Side-chain swaps in an antibody Fv against a BrnT family toxin

The target was a bacterial BrnT family toxin: MKFAWDEEKNATNMQKHGFDFADGEDLFDGQSPFLVAADEDDDHGEDRWRGIGVIQGRVVVAVFTEREPDIIRFISLRKANQQERRAYEEAIKDELGPH

The starting Fv, numbered sequentially along its heavy and light chains, was: VH: EVQLVESGGGLVQPGRSLRLSCTASGFSLGYYDTDWVRQAPGKGLEWVAEIESESYSYHTEYAESVKGRFTISRDDSKSIVYLQMNSLRTEDTALYYCTRDGEESSSYDLIEFMDVWGKGTTVTVSS VL: DIQMTQSPSSVSASVGDRVTITCRASQSIYDSLNWYQQKPGKAPKLLIYKADTLQSGVPSRFSGSGSGTDFTLTISSLQPEDFASYFCQQLRPNSVTFGGGTKVEME

The predicted pose of the binder on its target:
Amino acid sequence: MKFAWDEEKNATNMQKHGFDFADGEDLFDGQSPFLVAADEDDDHGEDRWRGIGVIQGRVVVAVFTEREPDIIRFISLRKANQQERRAYEEAIKDELGPH
Amino acid sequence: EVQLVESGGGLVQPGRSLRLSCTASGFSLGYYDTDWVRQAPGKGLEWVAEIESESYSYHTEYAESVKGRFTISRDDSKSIVYLQMNSLRTEDTALYYCTRDGEESSSYDLIEFMDVWGKGTTVTVSS
Amino acid sequence: DIQMTQSPSSVSASVGDRVTITCRASQSIYDSLNWYQQKPGKAPKLLIYKADTLQSGVPSRFSGSGSGTDFTLTISSLQPEDFASYFCQQLRPNSVTFGGGTKVEME
């Protein structure tokens, strides 16, 4: 799996949100649950995905595209808000708790 | 209903320690990042420290003026945030506020702001 | 570290006056700027977040503008309850900086 991004967007993302897109690669390493859904923003010319997972013990939200099989292109990476954190915690509780 | 209440302030000599407490009610503290902000008499606001929620592994940050002397911590089961203040100096004299971070977000962006403030607790460092 | 320069430090004004307060960041903070009001003996209260968005319950005479490094809070027609101190705030990841404050006083 390969990763790509616009360098200017990454610089902006680090300045605004404190995350390097390179850290987002950890979301795809299989070490923690990464929950992905289609990002249904109608203004884009390509399909976008919205994922929630953990980077270095922090719950984060990534927006990305998939270019050809095996290329992930990051668009945004930020910490999760309160509602997103609660949803993630509930979702992984179902995966990790007794069933 | 939603409240933050600070306590533990007082008059102390330089070099001594105090522990401030901030008790939350009317909301679940565990979902929020929280801060301490201080205001010296007749002066502006100075951020002191932040502790993030459990989903951020309780990450902490400190103003340079207090690094190595102050420690922020929290006990979400008791709905309390603490500020341990060691090696106090006269310039630490201030009213200390506890704050809660509110949030608004889109897929791409998150903005934070201090939407709940306590009334503050006064710390006076004087010989 | 981002420095926030707020001006003026004080202004004397009368009820009905238009009051303008500015903040300048030492580097771009995009739109990540908040404004707070503090009345004497009270805790600060959030007025505006994300440069121009009014908090719920804040009168429409308050407005914010700006992006990048230069930001403005405007009170279009000053009311008696608006005599207070005002602070801008930036929140960048892992740091928080307030402006020095502006005291709005009765002339």
């Amino acid at each position: 799996m390969k990763f790509a991004w616009d360098e200017e967007k990454n610089a902006t993302n680090m300045q605004k949100h404190g995350f390097d897109f390179a850290d987002g690669e950890d979301l795809f390493d299989g070490q923690s649950p990464f929950l992905v859904a289609a990002d249904e923003d109608d203004d884009h010319g390509e399909d976008r995905w919205r994922g929630i997972g953990v980077i270095q013990g922090r719950v984060v939200v990534a927006v990305f595209t998939e270019r050809e099989p095996d290329i992930i292109r990051f668009i945004s990476l930020r910490k999760a808000n309160q509602q997103e954190r609660r949803a993630y915690e509930e979702a992984i509780k179902d995966e990790l708790g007794p069933h | 209903e939603v409240q933050l209440v600070e306590s533990g302030g007082g008059l102390v000599q330089p070099g001594r320690s105090l522990r401030l407490s901030c008790t939350a009610s009317g909301f679940s503290l565990g979902y929020y990042d929280t801060d301490w902000v201080r205001q010296a008499p007749g002066k502006g606001l100075e951020w002191v420290a932040e502790i993030e929620s459990e989903s951020y592994s309780y990450h902490t940050e400190y103003a340079e003026s207090v690094k190595g002397r102050f420690t922020i911590s929290r006990d979400d089961s008791k709905s309390i945030v603490y500020l341990q203040m060691n090696s106090l100096r006269t310039e630490d004299t201030a009213l200390y506020y506890c704050t809660r971070d509110g949030e608004e977000s889109s897929s791409y962006d998150l903005i934070e702001f201090m939407d709940v403030w306590g009334k503050g607790t006064t710390v006076t460092v004087s010989s | 570290d981002i420095q926030m320069t707020q001006s003026p430090s004080s202004v004397s004004a009368s009820v009905g006056d238009r009051v303008t307060i500015t903040c300048r960041a030492s580097q771009s903070i995009y739109d990540s700027l908040n404004w707070y009001q503090q009345k004497p003996g009270k805790a600060p209260k959030l007025l505006i977040y994300k440069a121009d968005t009014l908090q719920s319950g804040v009168p429409s005479r308050f407005s914010g503008s700006g992006s990048g490094t230069d930001f403005t809070l405007t009170i279009s027609s000053l009311q008696p309850e608006d005599f207070a101190s005002y602070f801008c705030q930036q929140l960048r990841p892992n740091s928080v900086t307030f402006g020095g404050g502006t005291k709005v006083e009765m002339e």

All structures and binding effects here were computed, so they are plausible estimates rather than measurements.

The first mutant was heavy p.Ser55Arg + p.Tyr56Asp + p.Glu103Leu. Ser55 had hydrogen-bonded to target Val59 and Arg85, Tyr56 had rested against target Arg58 and Lys79, and Glu103 had engaged target Asn81 and Gln82. The swaps were predicted to strongly disfavor complex formation. No reliable binding geometry emerged, although placing arginine beside target Arg85 while removing an aromatic contact may have contributed.

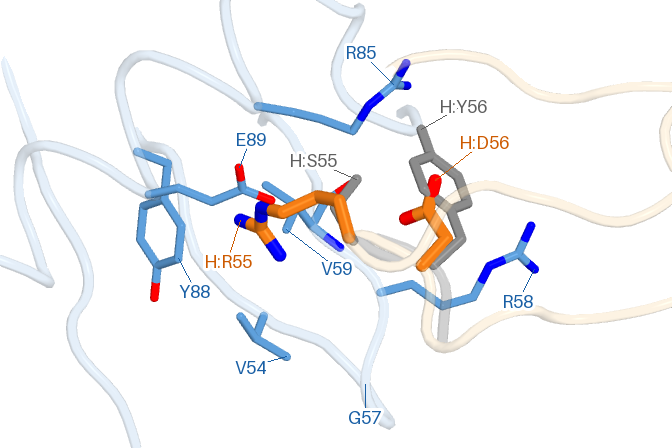
Heavy p.Ser55Arg + p.Tyr56Asp laid onto the earlier pose, with old side chains gray, new ones orange, and target residues including Arg58, Val59 and Arg85 blue. Only one of the repeated predictions is pictured each time, with dashes for its possible hydrogen bonds; the text follows the consensus of the predictions, so the two can differ.

Heavy p.Ser55Asp + p.Leu110Trp changed the same serine and a leucine lying against target Lys79 and Asn81. Scoring against the target placed its predicted binding far below the starting design's. The complex could not be modelled with confidence. Aspartate should complement target Arg85 in charge, so the trouble may have been loop geometry or tryptophan's bulk.

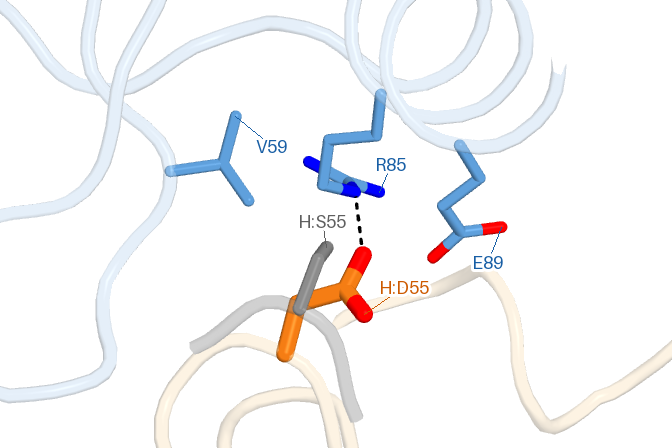
Heavy p.Ser55Asp beside target Val59, Arg85 and Glu89.

Next came heavy p.Ser53Glu + light p.Ser28Arg + light p.Tyr30Trp. Heavy Ser53 had grazed target Arg85, the light Ser28 backbone had bonded to target Gln15, and light Tyr30 had covered target Thr12, Gln15 and Lys16. This mutant was flagged as probably much looser than the start in the prediction. Its placement was unresolved, but tryptophan may have fitted poorly where tyrosine had hydrogen-bonded to target Gln15.

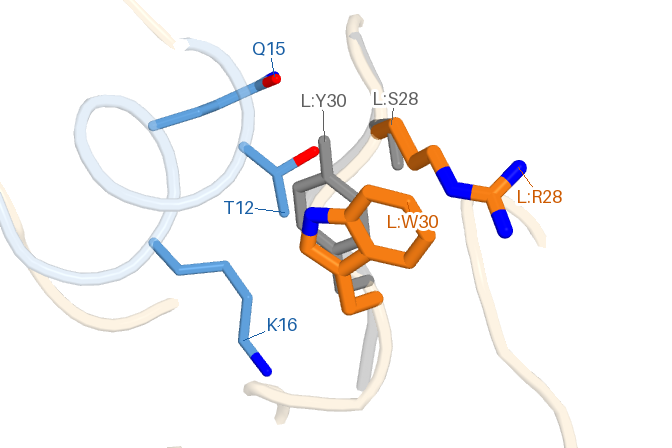
Light p.Tyr30Trp + p.Ser28Arg laid onto the earlier pose near target Thr12, Gln15 and Lys16.

Heavy p.Tyr108Asp + light p.Tyr30Asn replaced that same light-chain ring and a heavy-chain tyrosine that had bonded to target Arg48 and lain against target Val63, Ile75 and Ser76. As modelled, the pair likely disfavored complex formation. Both shorter side chains only skimmed the target, suggesting that two aromatic contacts had been given up with nothing in return.

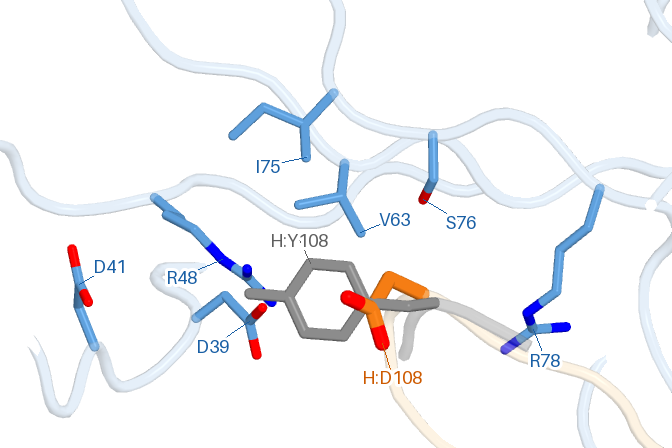
Heavy p.Tyr108Asp among target Arg48, Val63, Ile75 and Ser76.

In heavy p.Glu52Leu + p.Leu110Gln, the old glutamate had formed salt bridges with target Arg58 and Lys79, and the old leucine had touched that same lysine. Computed binding fell far below the starting design's. There was no dependable structure to inspect, but leucine cannot form salt bridges, so this basic patch plausibly lost an important partner.

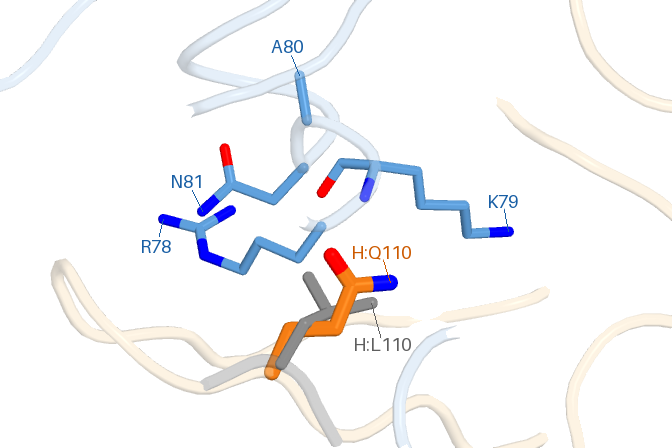
Heavy p.Leu110Gln beside target Arg78, Lys79 and Asn81.

Heavy p.Ser106Ile + light p.Tyr30Gln + light p.Pro93Met altered a serine whose backbone bonded to target Arg78, the tyrosine over target Gln15, and a proline against target Lys16, His17 and Gly18. The prediction flagged it as probably looser than the start. Ile106 made no lasting contact, Gln30 only brushed the target, and Met93 leaned on target Gln15. Heavy Ser107 also lost its bonds to target Asp39 and Arg78, and new bonds elsewhere apparently did not compensate.

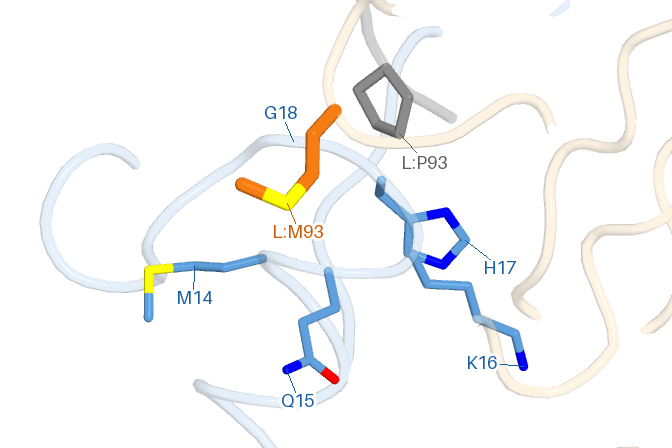
Light p.Pro93Met beside target Gln15, Lys16, His17 and Gly18.

Heavy p.Ser105Tyr + light p.Tyr30Asn enlarged a serine hydrogen-bonded to target Asn81 and again shortened the tyrosine over target Gln15. The combination was expected to strongly disfavor complex formation, leaving the start as the best design so far. No trustworthy pose was found, so crowding near target Asn81 and lost light-chain packing remained only possible causes.

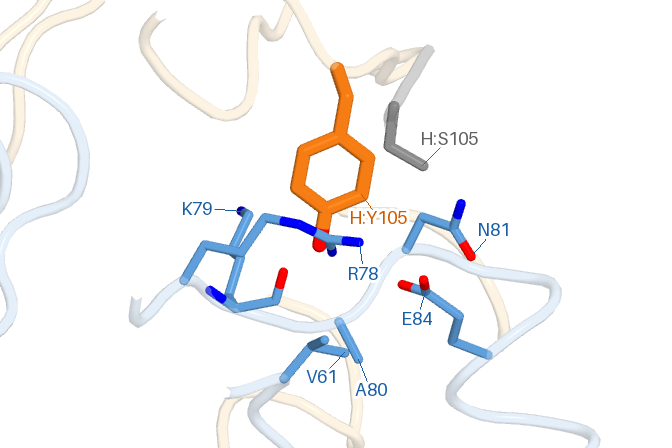
Heavy p.Ser105Tyr laid onto the earlier pose near target Arg78, Asn81 and Glu84.

Heavy p.Ser53Tyr + heavy p.Tyr108Asp + light p.Ser32Tyr changed the serine grazing target Arg85, the tyrosine against target Val63, and a light-chain serine with no consistent contact. Scoring placed its predicted binding above the start's, and all three swaps were carried forward. Heavy Tyr53 lay against target Arg85 and bonded to the target Ala80 backbone, while light Tyr32 met target Lys16. Heavy Asp108 kept only a backbone bond to target His17. Aromatic rings pack well along arginine and lysine side chains, so the two new tyrosines may have outweighed the one removed.

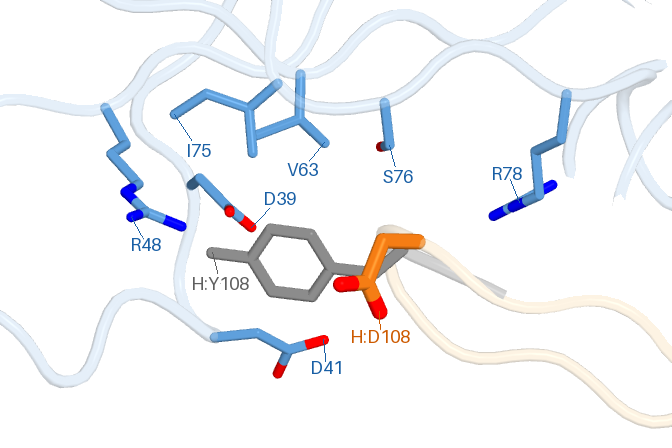
Heavy p.Tyr108Asp with target Asp39, Arg48, Val63 and Arg78.

On that background, heavy p.Tyr31Gln + p.His59Glu replaced a tyrosine against target Gln82 and Arg86 and a histidine against target Arg58. It was flagged as probably indistinguishable from the best design so far in predicted binding, and was not kept. Gln31 preserved the packing and made a backbone bond to target Arg85, but Glu59 scarcely reached Arg58, and heavy Glu52 lost its bridge to target Lys79. Gains and losses seemingly cancelled.

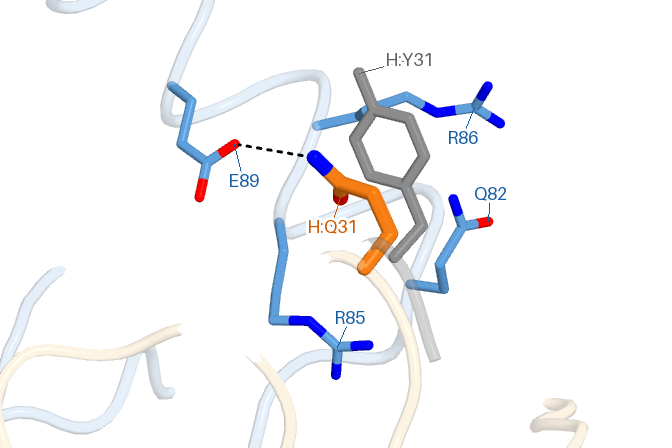
Heavy p.Tyr31Gln facing target Gln82, Arg85, Arg86 and Glu89.

The next mutant was heavy p.Tyr53Glu + heavy p.Glu54Phe + light p.Arg92Thr. Tyr53 had engaged target Ala80 and Arg85, Glu54 had brushed target Arg85 and Glu89, and Arg92 had bonded to the target Gln15 backbone. As computed, the swaps likely left complex formation unaffected, and none was retained. Glu53 formed a salt bridge with target Arg85, while Phe54 and Thr92 had no stable partners. New charge pairs, including heavy Asp109 with target Lys16, may have offset the lost contacts.

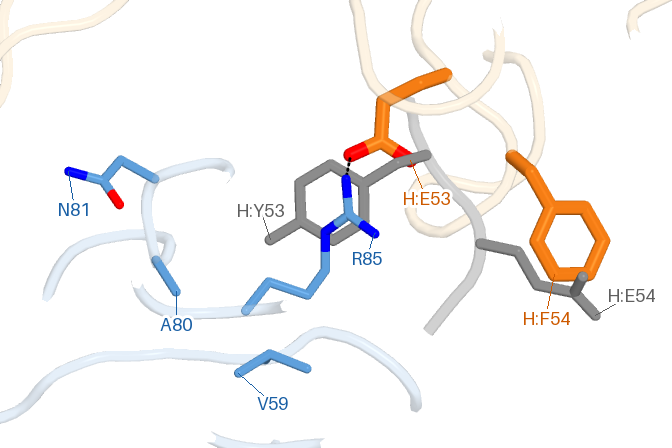
Heavy p.Tyr53Glu + p.Glu54Phe near target Val59, Ala80 and Arg85.

Heavy p.Glu103Asp + p.Leu110Val trimmed one carbon from each of two side chains. Glu103 had touched target Asn81 and bonded to the target Gln82 backbone, and Leu110 had rested on target Lys79. Predicted binding came out above the best design so far, and both swaps were kept. Asp103 made the same contacts as glutamate, while Val110 settled against target Arg78. Shorter side chains of similar chemistry may have fitted more neatly, though the contacts did not clearly explain the gain.

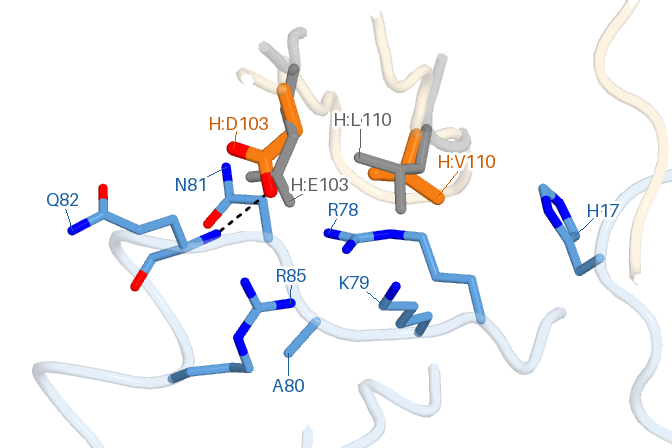
Heavy p.Glu103Asp + p.Leu110Val along target Arg78, Lys79, Asn81 and Gln82.

Heavy p.Tyr56Leu + light p.Tyr30Asn exchanged one ring now against target Val54 and Gly57 and another against target Gln15 and Lys16. Modelling flagged it as probably looser than the best design so far. Leu56 moved to target Tyr88 and Ile92, Asn30 kept a bond to target Gln15 without the packing, and heavy Asp33 lost its bridge to target Lys79. The smaller residues apparently allowed a less favorable seating.

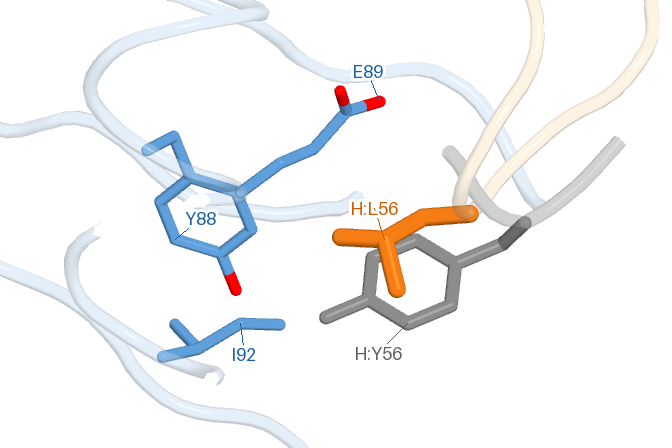
Heavy p.Tyr56Leu near target Tyr88, Glu89 and Ile92, with the old binder laid onto the new pose.

Heavy p.Tyr32Ala + p.Glu112Phe replaced a tyrosine against target Gln82 and a glutamate salt-bridged to target Lys79. By prediction, the pair likely favored complex formation, and it became the best design so far. Ala32 still touched Gln82, Phe112 lay against Lys79, and heavy Glu50 picked up a salt bridge to that lysine. Heavy Tyr31 gained packing on target Arg85 and Glu89, while light Pro93 lost some contacts. Covering the lysine's hydrocarbon stem while another acid paired its charge may have helped, but neither swap was tested alone.

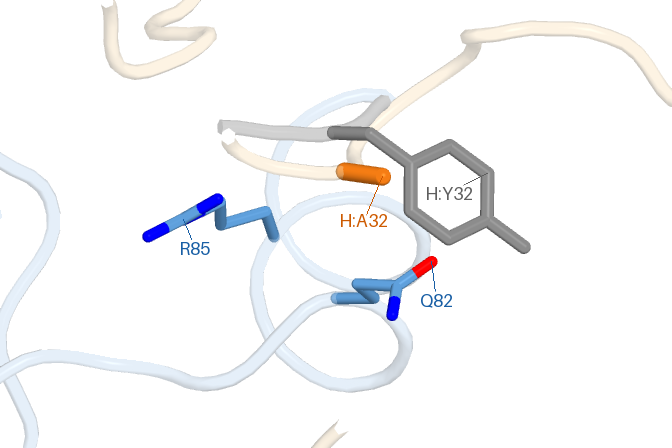
Heavy p.Tyr32Ala beside target Gln82 and Arg85.

Light p.Arg92Thr + p.Pro93Ser changed the arginine bonded to the target Gln15 backbone and the proline against target His17. Scoring put its expected binding level with the best design so far, which stayed unchanged. Thr92 made only glancing contact, while Ser93 formed backbone bonds with target Gln15 and Lys16. Serine offers a backbone hydrogen-bond donor that proline lacks, but lost heavy-chain contacts with target Gln82 perhaps cancelled that benefit.

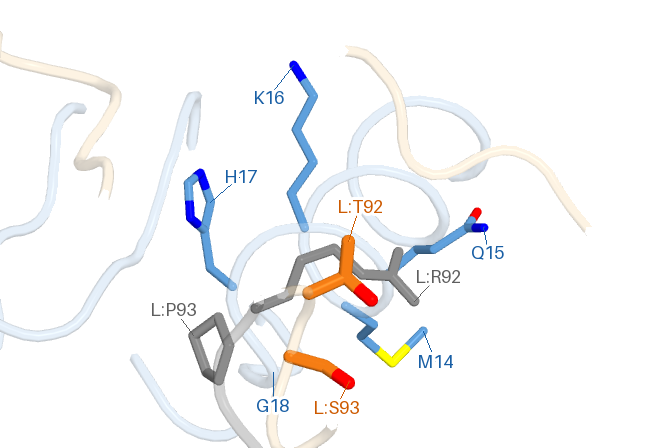
Light p.Pro93Ser + p.Arg92Thr near target Gln15, Lys16 and His17, with the old binder laid onto the new pose.

In heavy p.Glu54Ser + p.Ser106Asp, Glu54 had contacted target Arg58 and the Val59 backbone, and Ser106 had bonded to target Arg78. The mutant was flagged as probably indistinguishable in computed binding and was not adopted. Ser54 bonded to the target Gly57 backbone instead, and Asp106 kept the Arg78 bond. That bond used the binder's backbone, which may explain why aspartate was accommodated.

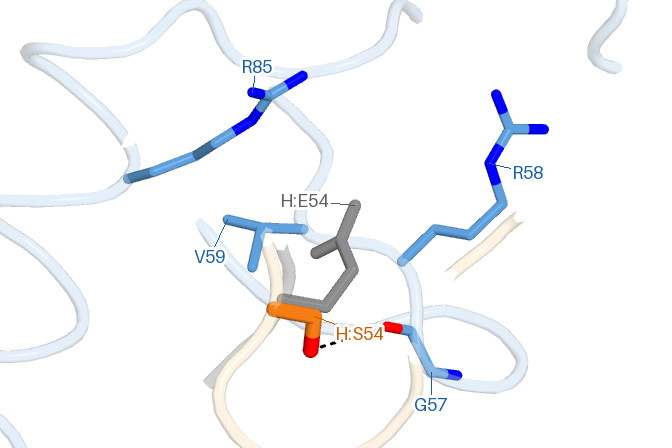
Heavy p.Glu54Ser near target Gly57, Arg58 and Val59.

Heavy p.Ser57Arg + p.Ser105Lys put positive charges in place of serines that had grazed target Gly57 and bonded to target Asn81. In the prediction, this likely disfavored complex formation. Arg57 rested on Gly57, and Lys105 formed a salt bridge with target Glu84 but approached target Arg50 and Arg78. That repulsion, along with lost contacts to target Gln82, may have outweighed the bridge.

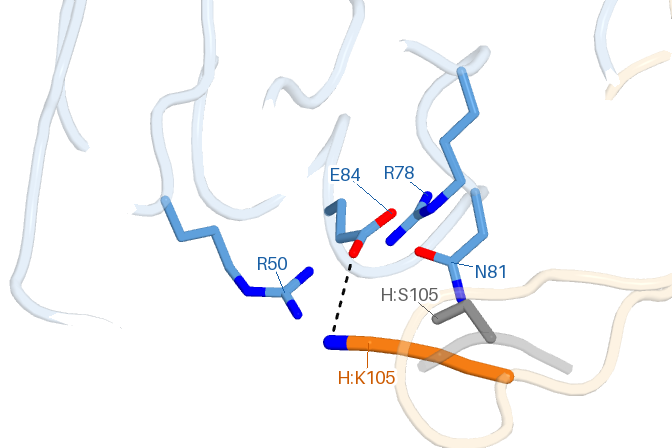
Heavy p.Ser105Lys among target Arg50, Arg78, Asn81 and Glu84.

Heavy p.Val110Pro + light p.Tyr32Leu changed the residues lying against target Arg78 and Lys16, respectively. Scoring placed its modelled binding far below the best design so far. Both replacements kept those partners, so local contacts did not explain the drop. Proline may have reshaped the loop, since heavy Ser105 now reached target Gln83, while heavy Tyr31 and Ala32 lost their packing on target Gln82.

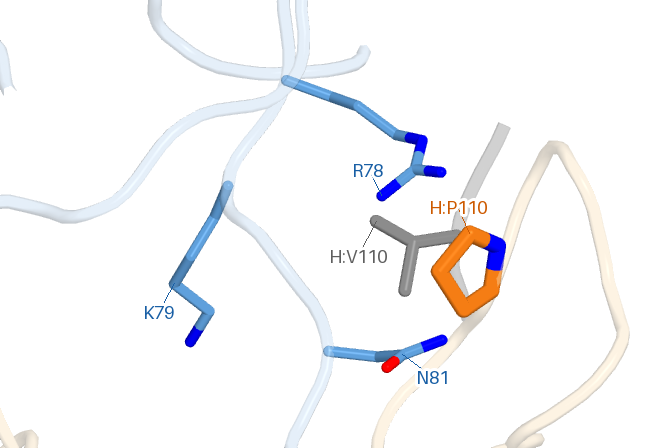
Heavy p.Val110Pro beside target Arg78, Lys79 and Asn81.

In heavy p.Ala32Lys + p.Ser57Ile + p.Ser107Arg, Ala32 had touched target Gln82, Ser57 had skimmed target Gly57, and Ser107 had bonded to target Asp39 and Arg78. Its predicted binding was flagged as probably looser than that of the best design so far. Lys32 and Ile57 made little contact. Arg107 bridged target Asp39 and Asp41 but sat near target Arg48, and heavy Glu50 lost its bridge to target Lys79. Repulsion and reduced packing on Gln82 plausibly cost more than the new bridges gave.

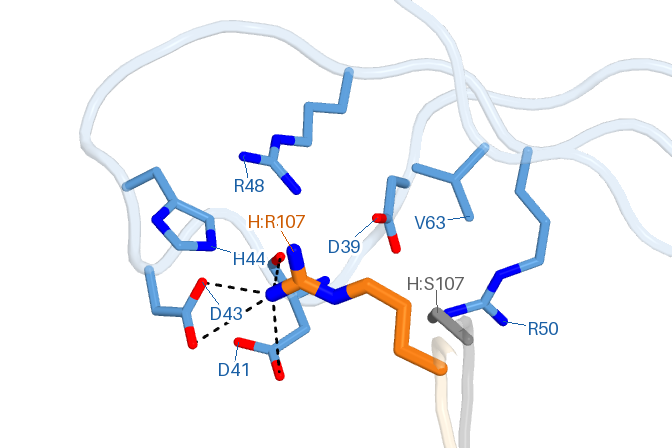
Heavy p.Ser107Arg among target Asp39, Asp41, Arg48 and Val63.

The overall best design carried heavy p.Tyr32Ala + p.Ser53Tyr + p.Glu103Asp + p.Tyr108Asp + p.Leu110Val + p.Glu112Phe and light p.Ser32Tyr. It had a confidently modelled interface and was predicted to bind far better than the start.

Its sequence was: VH: EVQLVESGGGLVQPGRSLRLSCTASGFSLGYADTDWVRQAPGKGLEWVAEIEYESYSYHTEYAESVKGRFTISRDDSKSIVYLQMNSLRTEDTALYYCTRDGDESSSDDVIFFMDVWGKGTTVTVSS VL: DIQMTQSPSSVSASVGDRVTITCRASQSIYDYLNWYQQKPGKAPKLLIYKADTLQSGVPSRFSGSGSGTDFTLTISSLQPEDFASYFCQQLRPNSVTFGGGTKVEME

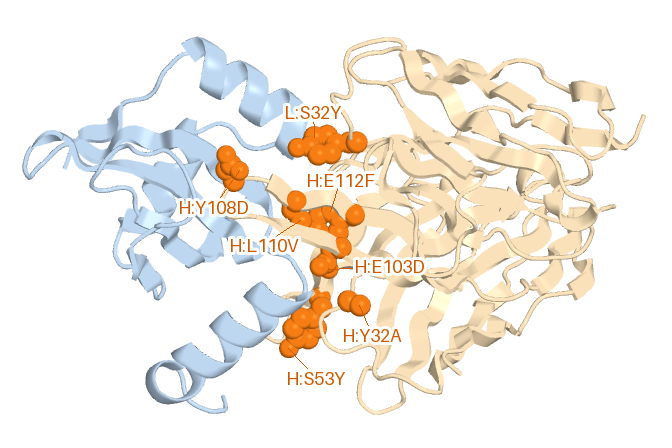
The whole final complex, with the target pale blue, the binder pale orange, and side chains that differ from the start as orange spheres.

Overall, the predictions favored a binder that met this target's basic residues with both acids and packing surfaces. Heavy Asp33, Glu50, Glu52 and Glu61 supplied salt bridges across target Arg58, Lys79 and Arg85. Rings at heavy 112 and light 32 covered target Lys79 and Lys16, and a compact valine at heavy 110 met target Arg78. Short polar residues at heavy 103 and 105 to 107 hydrogen-bonded to target Asn81, Gln82, Arg78 and Asp39. Light 30 appeared to want tyrosine against target Thr12, Gln15 and Lys16, since every mutant replacing it ranked lower. Heavy 31, 53 and 54 and light 92 looked more permissive.

The predictions argued against charges at heavy 55, large residues at heavy 105, loss of the acid at heavy 52, and tryptophan, glutamine or proline at heavy 110. Every mutant that added arginine or lysine also ranked lower, even when it formed a new salt bridge. Because swaps always came in groups, each of these preferences remained an inference.